User: One glutamate stands out at this site: it sits on a target helix and takes hydrogen bonds from three hydroxyl groups of a nanobody. The target is an RNA-binding protein from Eubacteriales.

Target: MKHEFYLKTDFIKLGQLLKAAGITDSGALAKEWIRQGSVTVGGQEETRPGRKIYPGDIIFVDGQEMEEIYVFKGTETEVFSEL

Starting nanobody: QVQLVESGGGLVQAGDSLRLSCAASGRTDYVYIMAWFRQAPGKEREFVAAIFLISDSTYYADSVRGRFTISKDNAKNTVNLRMNSLKSEDTAIYYCAAKALEPTPNGLRGIPTDYWGQGTQVTVSS

This is the structural model for those sequences.
């Protein structure tokens, strides 16, 4: 399942991203998935919940189901306006 | 690398309907927007409609809102433009466009990259 995440700050930490994007309600579960190697950032396994995520990053999560997060800067309307 | 192929253009009468299709092939996993643009003789290319492939949000130019509908068909990896109540001012070459979050050579971060089809002619006679 694919998700868009719109980031208005410079970055978001990976563990916070998984909650904010709705992948899980649980910070503990988000950290568990990350630490056990179920998450990639830019195609590389990431085990640190504090990893900084920036616009343009693509996150893959092998949690209860396979999930993808596409990170964009700003809002959907701002991304559309660059069309 | 994304290839876009438009189809469905033609000559119709004012008031008619027409459906354009755009088939995407190649590395389509990173495509997040597909859109239609058009260019009439002597005019600049203008936006017509767009769809965000993940959220299904749609956007339309004011000149076509209520008459045109953009939609996607995930099974065929295509995007369609249904054009109703066509007018002579809709006469143009219609271009399919896609925007992908293209991975950089180092693989760490994607860059927005545009892809364009070759266009299909729509002519509306009065």
């Amino acid at each position: 399942m694919k998700h868009e995440f719109y980031l208005k700050t410079d970055f978001i930490k990976l563990g916070q991203l998984l909650k904010a994007a709705g992948i899980t309600d649980s910070g503990a579960l988000a950290k568990e998935w990350i630490r056990q190697g179920s998450v990639t950032v830019g195609g590389q396994e990431e085990t640190r919940p504090g990893r900084k995520i920036y616009p343009g990053d693509i996150i893959f999560v092998d949690g209860q189901e396979m999930e993808e997060i596409y990170v964009f800067k700003g809002t959907e309307t701002e991304v559309f306006s660059e069309l | 690398q994304v290839q876009l192929v438009e189809s469905g253009g033609g000559l119709v009468q004012a008031g008619d309907s027409l459906r354009l299709s755009c088939a995407a092939s190649g590395r389509t996993d990173y495509v997040y927007i597909m859109a239609w643009f058009r260019q009439a003789p002597g005019k600049e290319r203008e936006f017509v409609a767009a769809i965000f492939l993940i959220s299904d949000s749609t956007y339309y130019a004011d000149s076509v809102r209520g008459r045109f509908t953009i939609s996607k068909d995930n099974a065929k990896n295509t995007v369609n433009l249904r054009m109703n109540s066509l007018k002579s001012e809709d006469t143009a070459i219609y271009y399919c466009a896609a925007k992908a979050l293209e991975p950089t050579p180092n693989g760490l971060r994607g860059i927005p990259t545009d892809y364009w089809g070759q266009g299909t002619q729509v002519t509306v006679s009065s």

How do they fit together?

Reply: Numbering each chain sequentially, without an antibody scheme, that glutamate is E76, and its partners are S55, S57 and Y59 in the binder's CDR2. Binder F47, A50 and F52 gather around target F80, while CDR1 lies against the target's strands. In CDR3, R109 forms a salt bridge with target D57. All structures and outcomes here are computed, with predicted interfaces scored rather than anything measured.

User: Taking the starting nanobody as the baseline, what do F52->Y and R109->D do?

Reply: The candidate is far inferior by the score, with no reliable pose. F52 loses its modelled place against target E76, V79 and F80, and aspartate at 109 would face the like-charged target D57. Either mutation could be responsible.

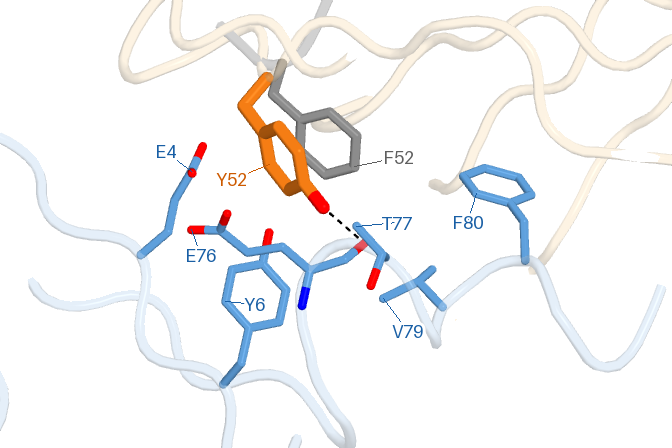
F52->Y near target E76, V79 and F80, with close-ups showing the old side chain in gray, the new in orange and target residues in blue. Each close-up shows one of several predicted models, with close polar atoms joined by dashes; the text goes by what most predictions agree on, which may be fewer bonds.

User: And S57->R with G107->N?

Reply: By the score, it is greatly inferior, and its placement is uncertain. Binder S57 hydrogen-bonds to target E76, while G107 only grazes target G42. Arginine complements glutamate's charge but may be too long here.

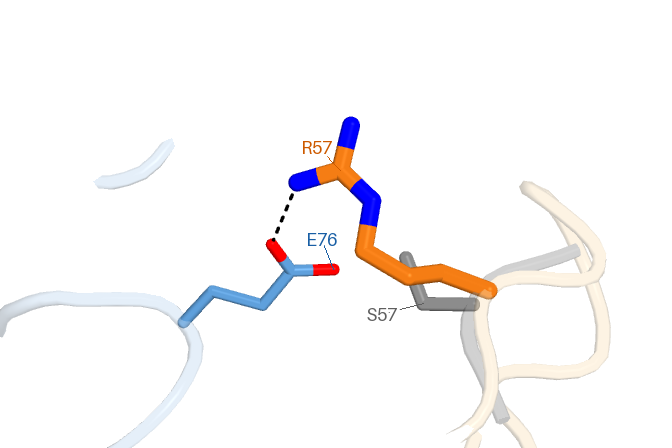
S57->R beside target E76.

User: What about R109->Q alone?

Reply: That is far inferior too, and yields no dependable pose. Besides pairing with target D57, the arginine rests against target Y54 and G56. Glutamine is shorter and neutral, so charge, reach or both probably matter.

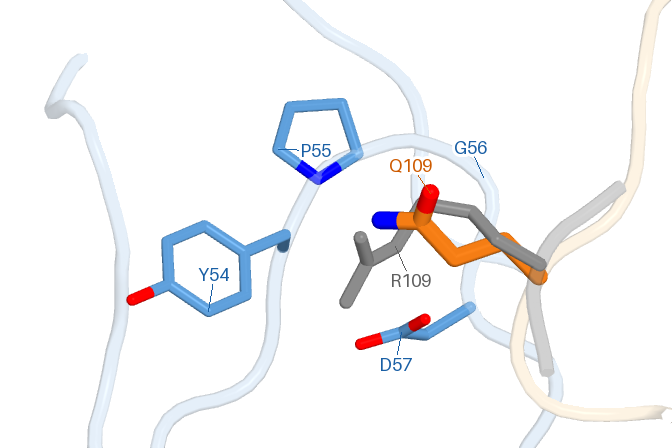
R109->Q with target Y54, P55, G56 and D57.

User: How do Y30->R and A50->E fare?

Reply: The score rates them much inferior, and no clear complex emerges. Binder Y30 touches target I58, and A50 touches target F80. Both mutations bring charge to hydrophobic contacts, a plausible cost.

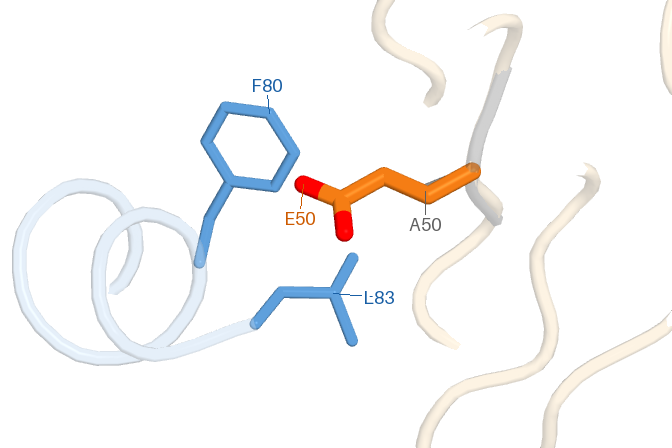
A50->E near target F80 and L83, with the variant laid onto the earlier pose.

User: What happens with the binder's D56->G and G107->T?

Reply: This candidate is superior by the score and becomes the baseline. Neither new residue holds a steady target contact. Binder L108 gains packing on target Q44, while Y59 stops packing on target E76 but keeps its hydrogen bond. The loops may settle differently, though the contacts leave the gain unexplained.

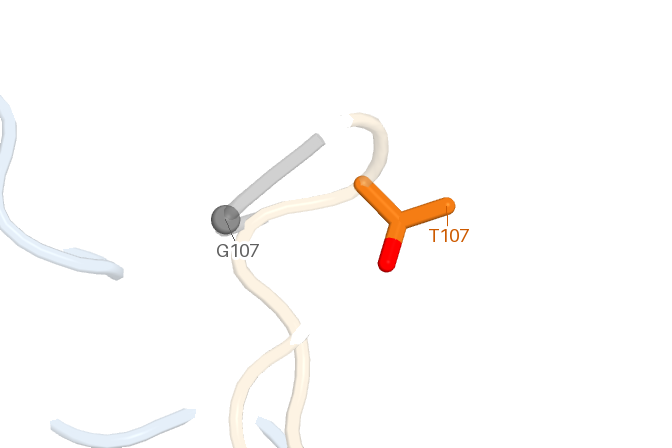
G107->T, with the old binder laid onto the new pose and no target residue close enough to draw.

User: Then Y30->W with S55->R?

Reply: It scores as far inferior. Like the baseline's tyrosine, W30 contacts target I58 and Y70. R55 trades a hydrogen bond to target E76 for salt bridges with E4 and E76 and packing on E4 and Y6. Binder D29 loses a backbone hydrogen bond to target Y70. New charge pairs do not guarantee a better predicted fit.

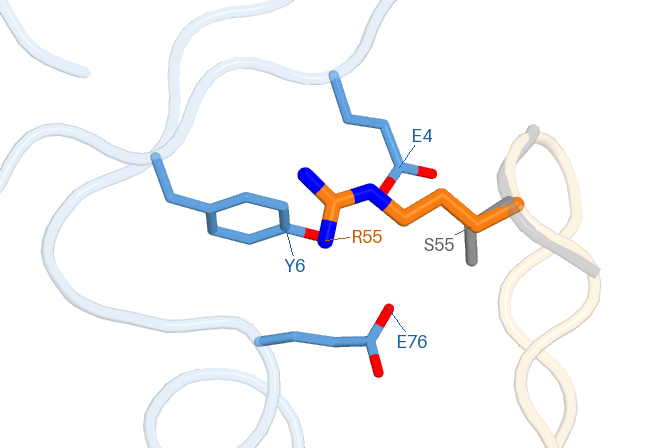
S55->R among target E4, Y6 and E76.

User: What of I33->T and R109->I?

Reply: The pair is markedly inferior, leaving the pose unresolved. Threonine offers less hydrophobic surface where binder I33 meets target L83, and isoleucine cannot form a salt bridge with target D57.

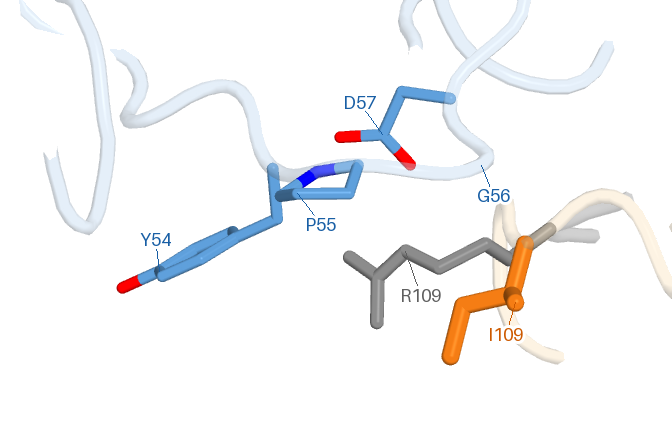
R109->I near target Y54, G56 and D57, with the variant laid onto the earlier pose.

User: Suppose Y30->I comes with I33->V?

Reply: Again the score is far inferior, without a trustworthy pose. Both side chains shrink, so they may fall short of their target partners: I58 and Y70 for position 30, and L83 for position 33.

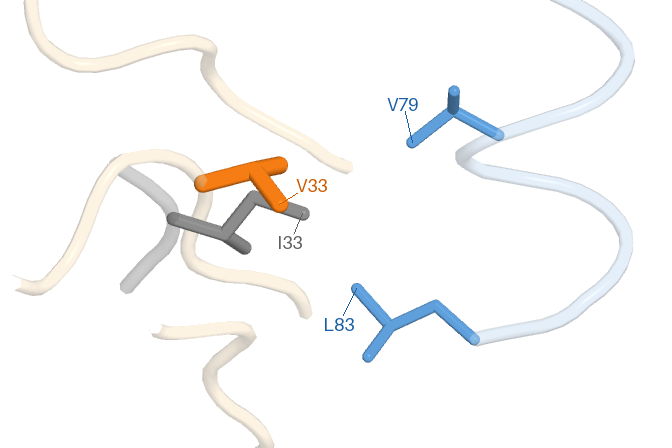
I33->V near target V79 and L83.

User: What does L108->R do?

Reply: The score finds it superior, so it joins the baseline. Leucine lies against target G42 and Q44. Arginine gives up Q44 but keeps G42 and hydrogen-bonds to its backbone, which may suit this loop better than a purely hydrophobic contact.

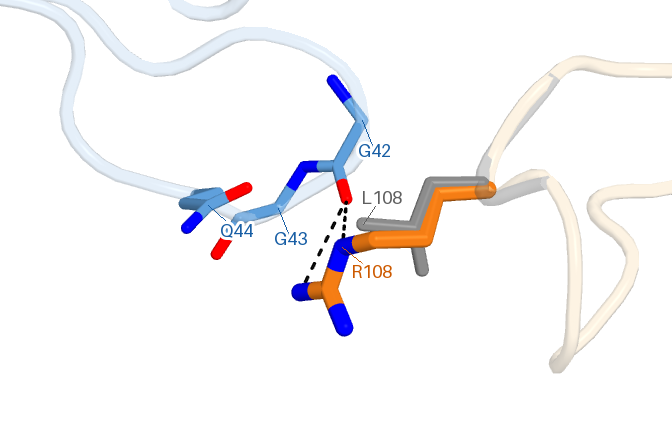
L108->R beside target G42, G43 and Q44.

User: And F52->Y with I54->L?

Reply: They are inferior by a wide margin, with no convincing docking. Binder F52 sits on the target helix, and I54 on target K2, E4 and Y70. An added hydroxyl and a shifted branch are modest changes, suggesting that at least one spot is sensitive to fine detail.

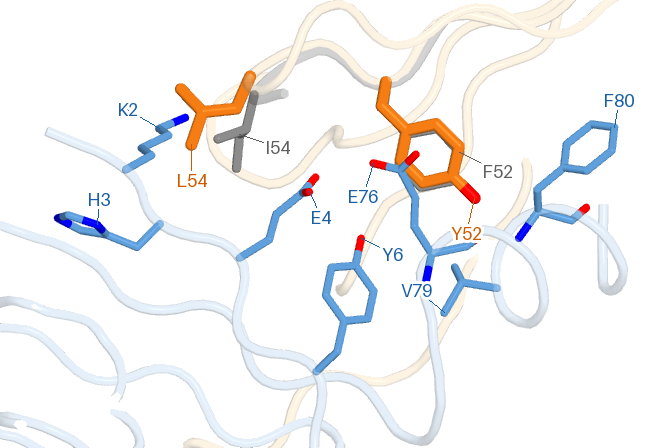
F52->Y and I54->L near target K2, E4, E76 and F80, with the variant laid onto the earlier pose.

User: How about D29->L?

Reply: By the score, this single mutation is far inferior. D29's backbone hydrogen bond to target K2 gives way to one with Y70, and the leucine packs on target I58. Binder Y30 leaves I58 for target K2 and E4, while binder I54 loses K2 and L101 loses target G56. Leucine seems to displace Y30 and unsettle its neighbours.

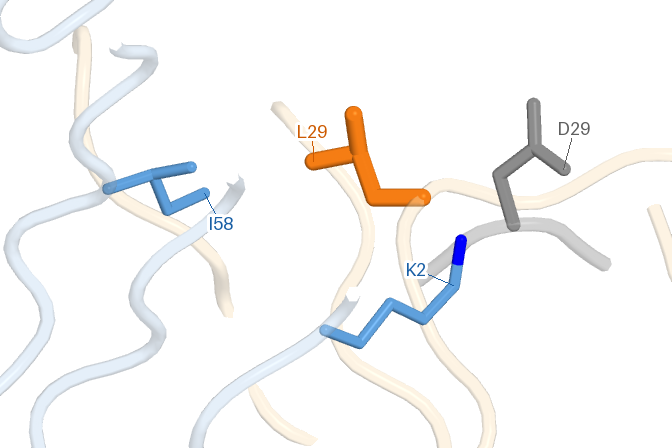
D29->L with target K2 and I58.

User: What comes of Y32->M and R109->Y?

Reply: A much inferior score. M32 keeps target F72 and adds Y70, but Y109 retains only target G56 and D57, without the salt bridge. Binder Y30, I33 and F52 lose target I58, L83 and V79 respectively, and binder R108 approaches the like-charged target R51. New contacts from F52 and K99 apparently do not compensate.

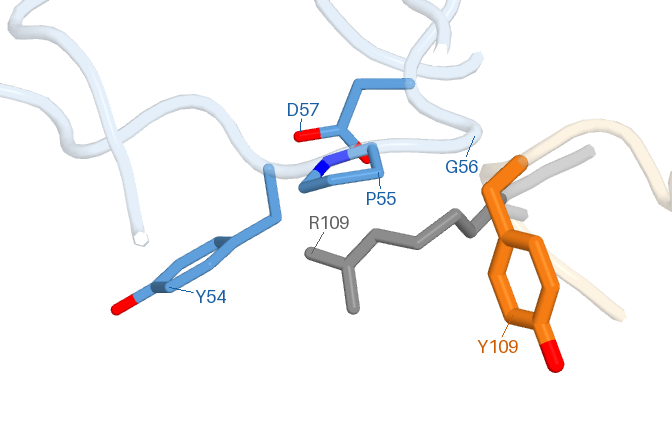
R109->Y against target Y54, G56 and D57.

User: What about R108->G with I111->V?

Reply: This candidate scores as superior and is the new baseline. Glycine gives up the hydrogen bond to target G42 and only brushes G42 and I58. Position 111 has no steady contact before or after. Smaller residues might ease CDR3's fit, but the contacts cannot explain the gain or credit either mutation.

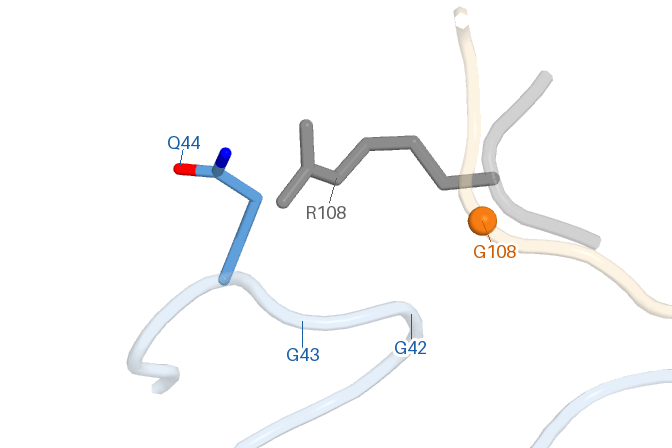
R108->G near target G42, G43 and Q44.

User: Next, Y32->W with S57->R?

Reply: The result is far inferior, and the pose is in doubt. Both enlarge a contacting side chain, Y32 at target F72 and S57 at target E76, so crowding is possible.

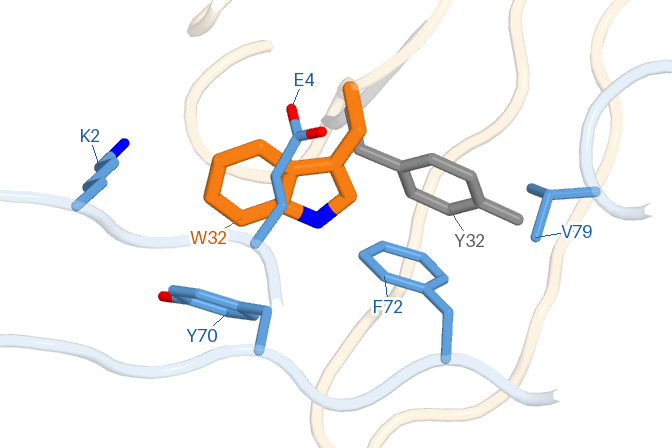
Y32->W near target E4, Y70 and F72.

User: And R109->M with G110->V?

Reply: The score puts it far inferior, with no settled pose. Methionine lacks the charge for target D57. Binder G110 hydrogen-bonds backbone to backbone with target G56, an approach valine could obstruct.

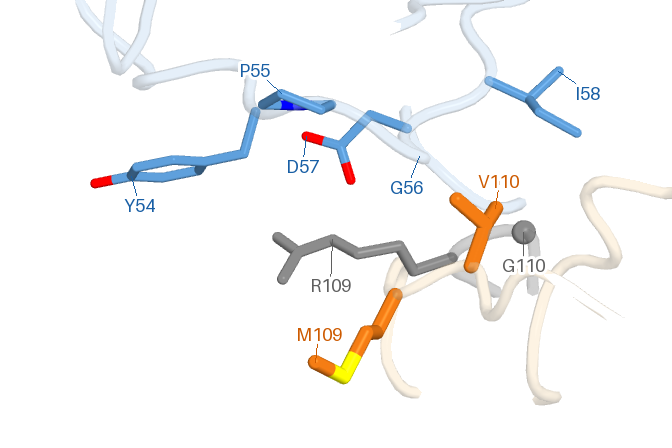
R109->M and G110->V beside target Y54, G56, D57 and I58.

User: How do I33->W and Y59->W compare?

Reply: They are greatly inferior and give no credible complex. Tryptophan adds bulk where binder I33 meets target L83. At 59, beside target F80, it removes the hydroxyl that bonds to E76.

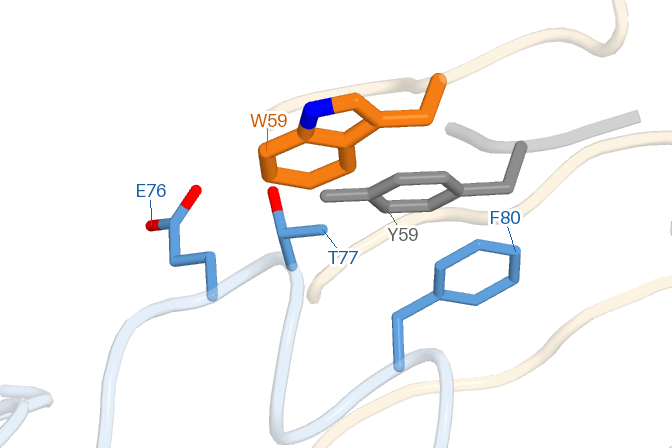
Y59->W near target E76, T77 and F80.

User: What about I54->T with Y59->H?

Reply: Far inferior by the score, with an uncertain pose. Threonine offers less packing surface to target K2, E4 and Y70, and histidine may be too short to reach target E76 as tyrosine does.

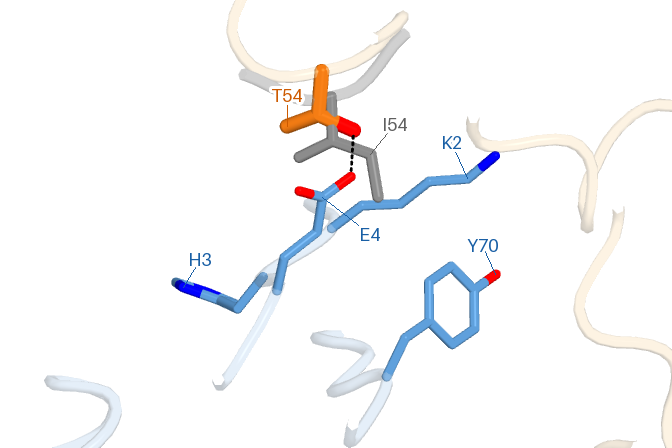
I54->T near target K2, H3, E4 and Y70.

User: Which design is best overall?

Reply: The one carrying D56->G, G107->T, L108->G (by way of arginine) and I111->V. It is far superior to the start by the score, and its interface is confidently predicted.

Final nanobody: QVQLVESGGGLVQAGDSLRLSCAASGRTDYVYIMAWFRQAPGKEREFVAAIFLISGSTYYADSVRGRFTISKDNAKNTVNLRMNSLKSEDTAIYYCAAKALEPTPNTGRGVPTDYWGQGTQVTVSS

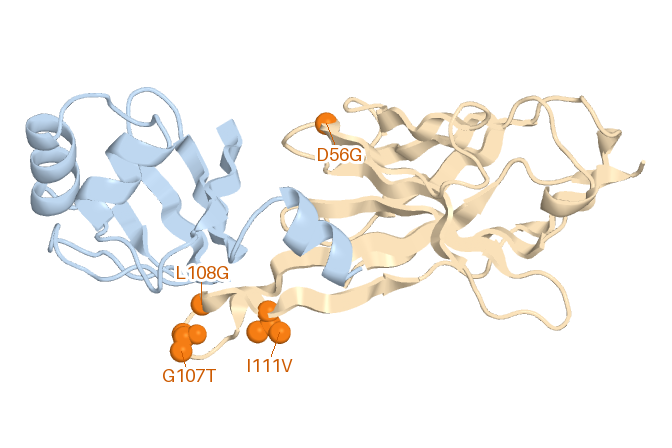
The final complex, with the target pale blue, the binder pale orange and side chains that differ from the start as orange spheres.

User: So what does this target want from a binder?

Reply: The predictions favor keeping arginine at 109 for target D57, with G110 making the neighbouring backbone bond. They favor hydroxyls from binder S55, S57 and Y59 around target E76. Hydrophobic binder residues cover the rest of the helical end, with F47, A50 and F52 on target F80, and I33, F37 and F47 on L83. Binder Y30, Y32, I54 and L101 cover the target's strands around I58, Y70 and F72.

They disfavor replacing R109 or putting leucine at 29, the clearest warnings because single mutations isolate them. Resizing the core contacts or adding charge there also fares poorly, though only paired mutations show this. The predicted gains come at the margins, at binder positions 56, 107, 108 and 111, where the best design has small residues that make little direct contact.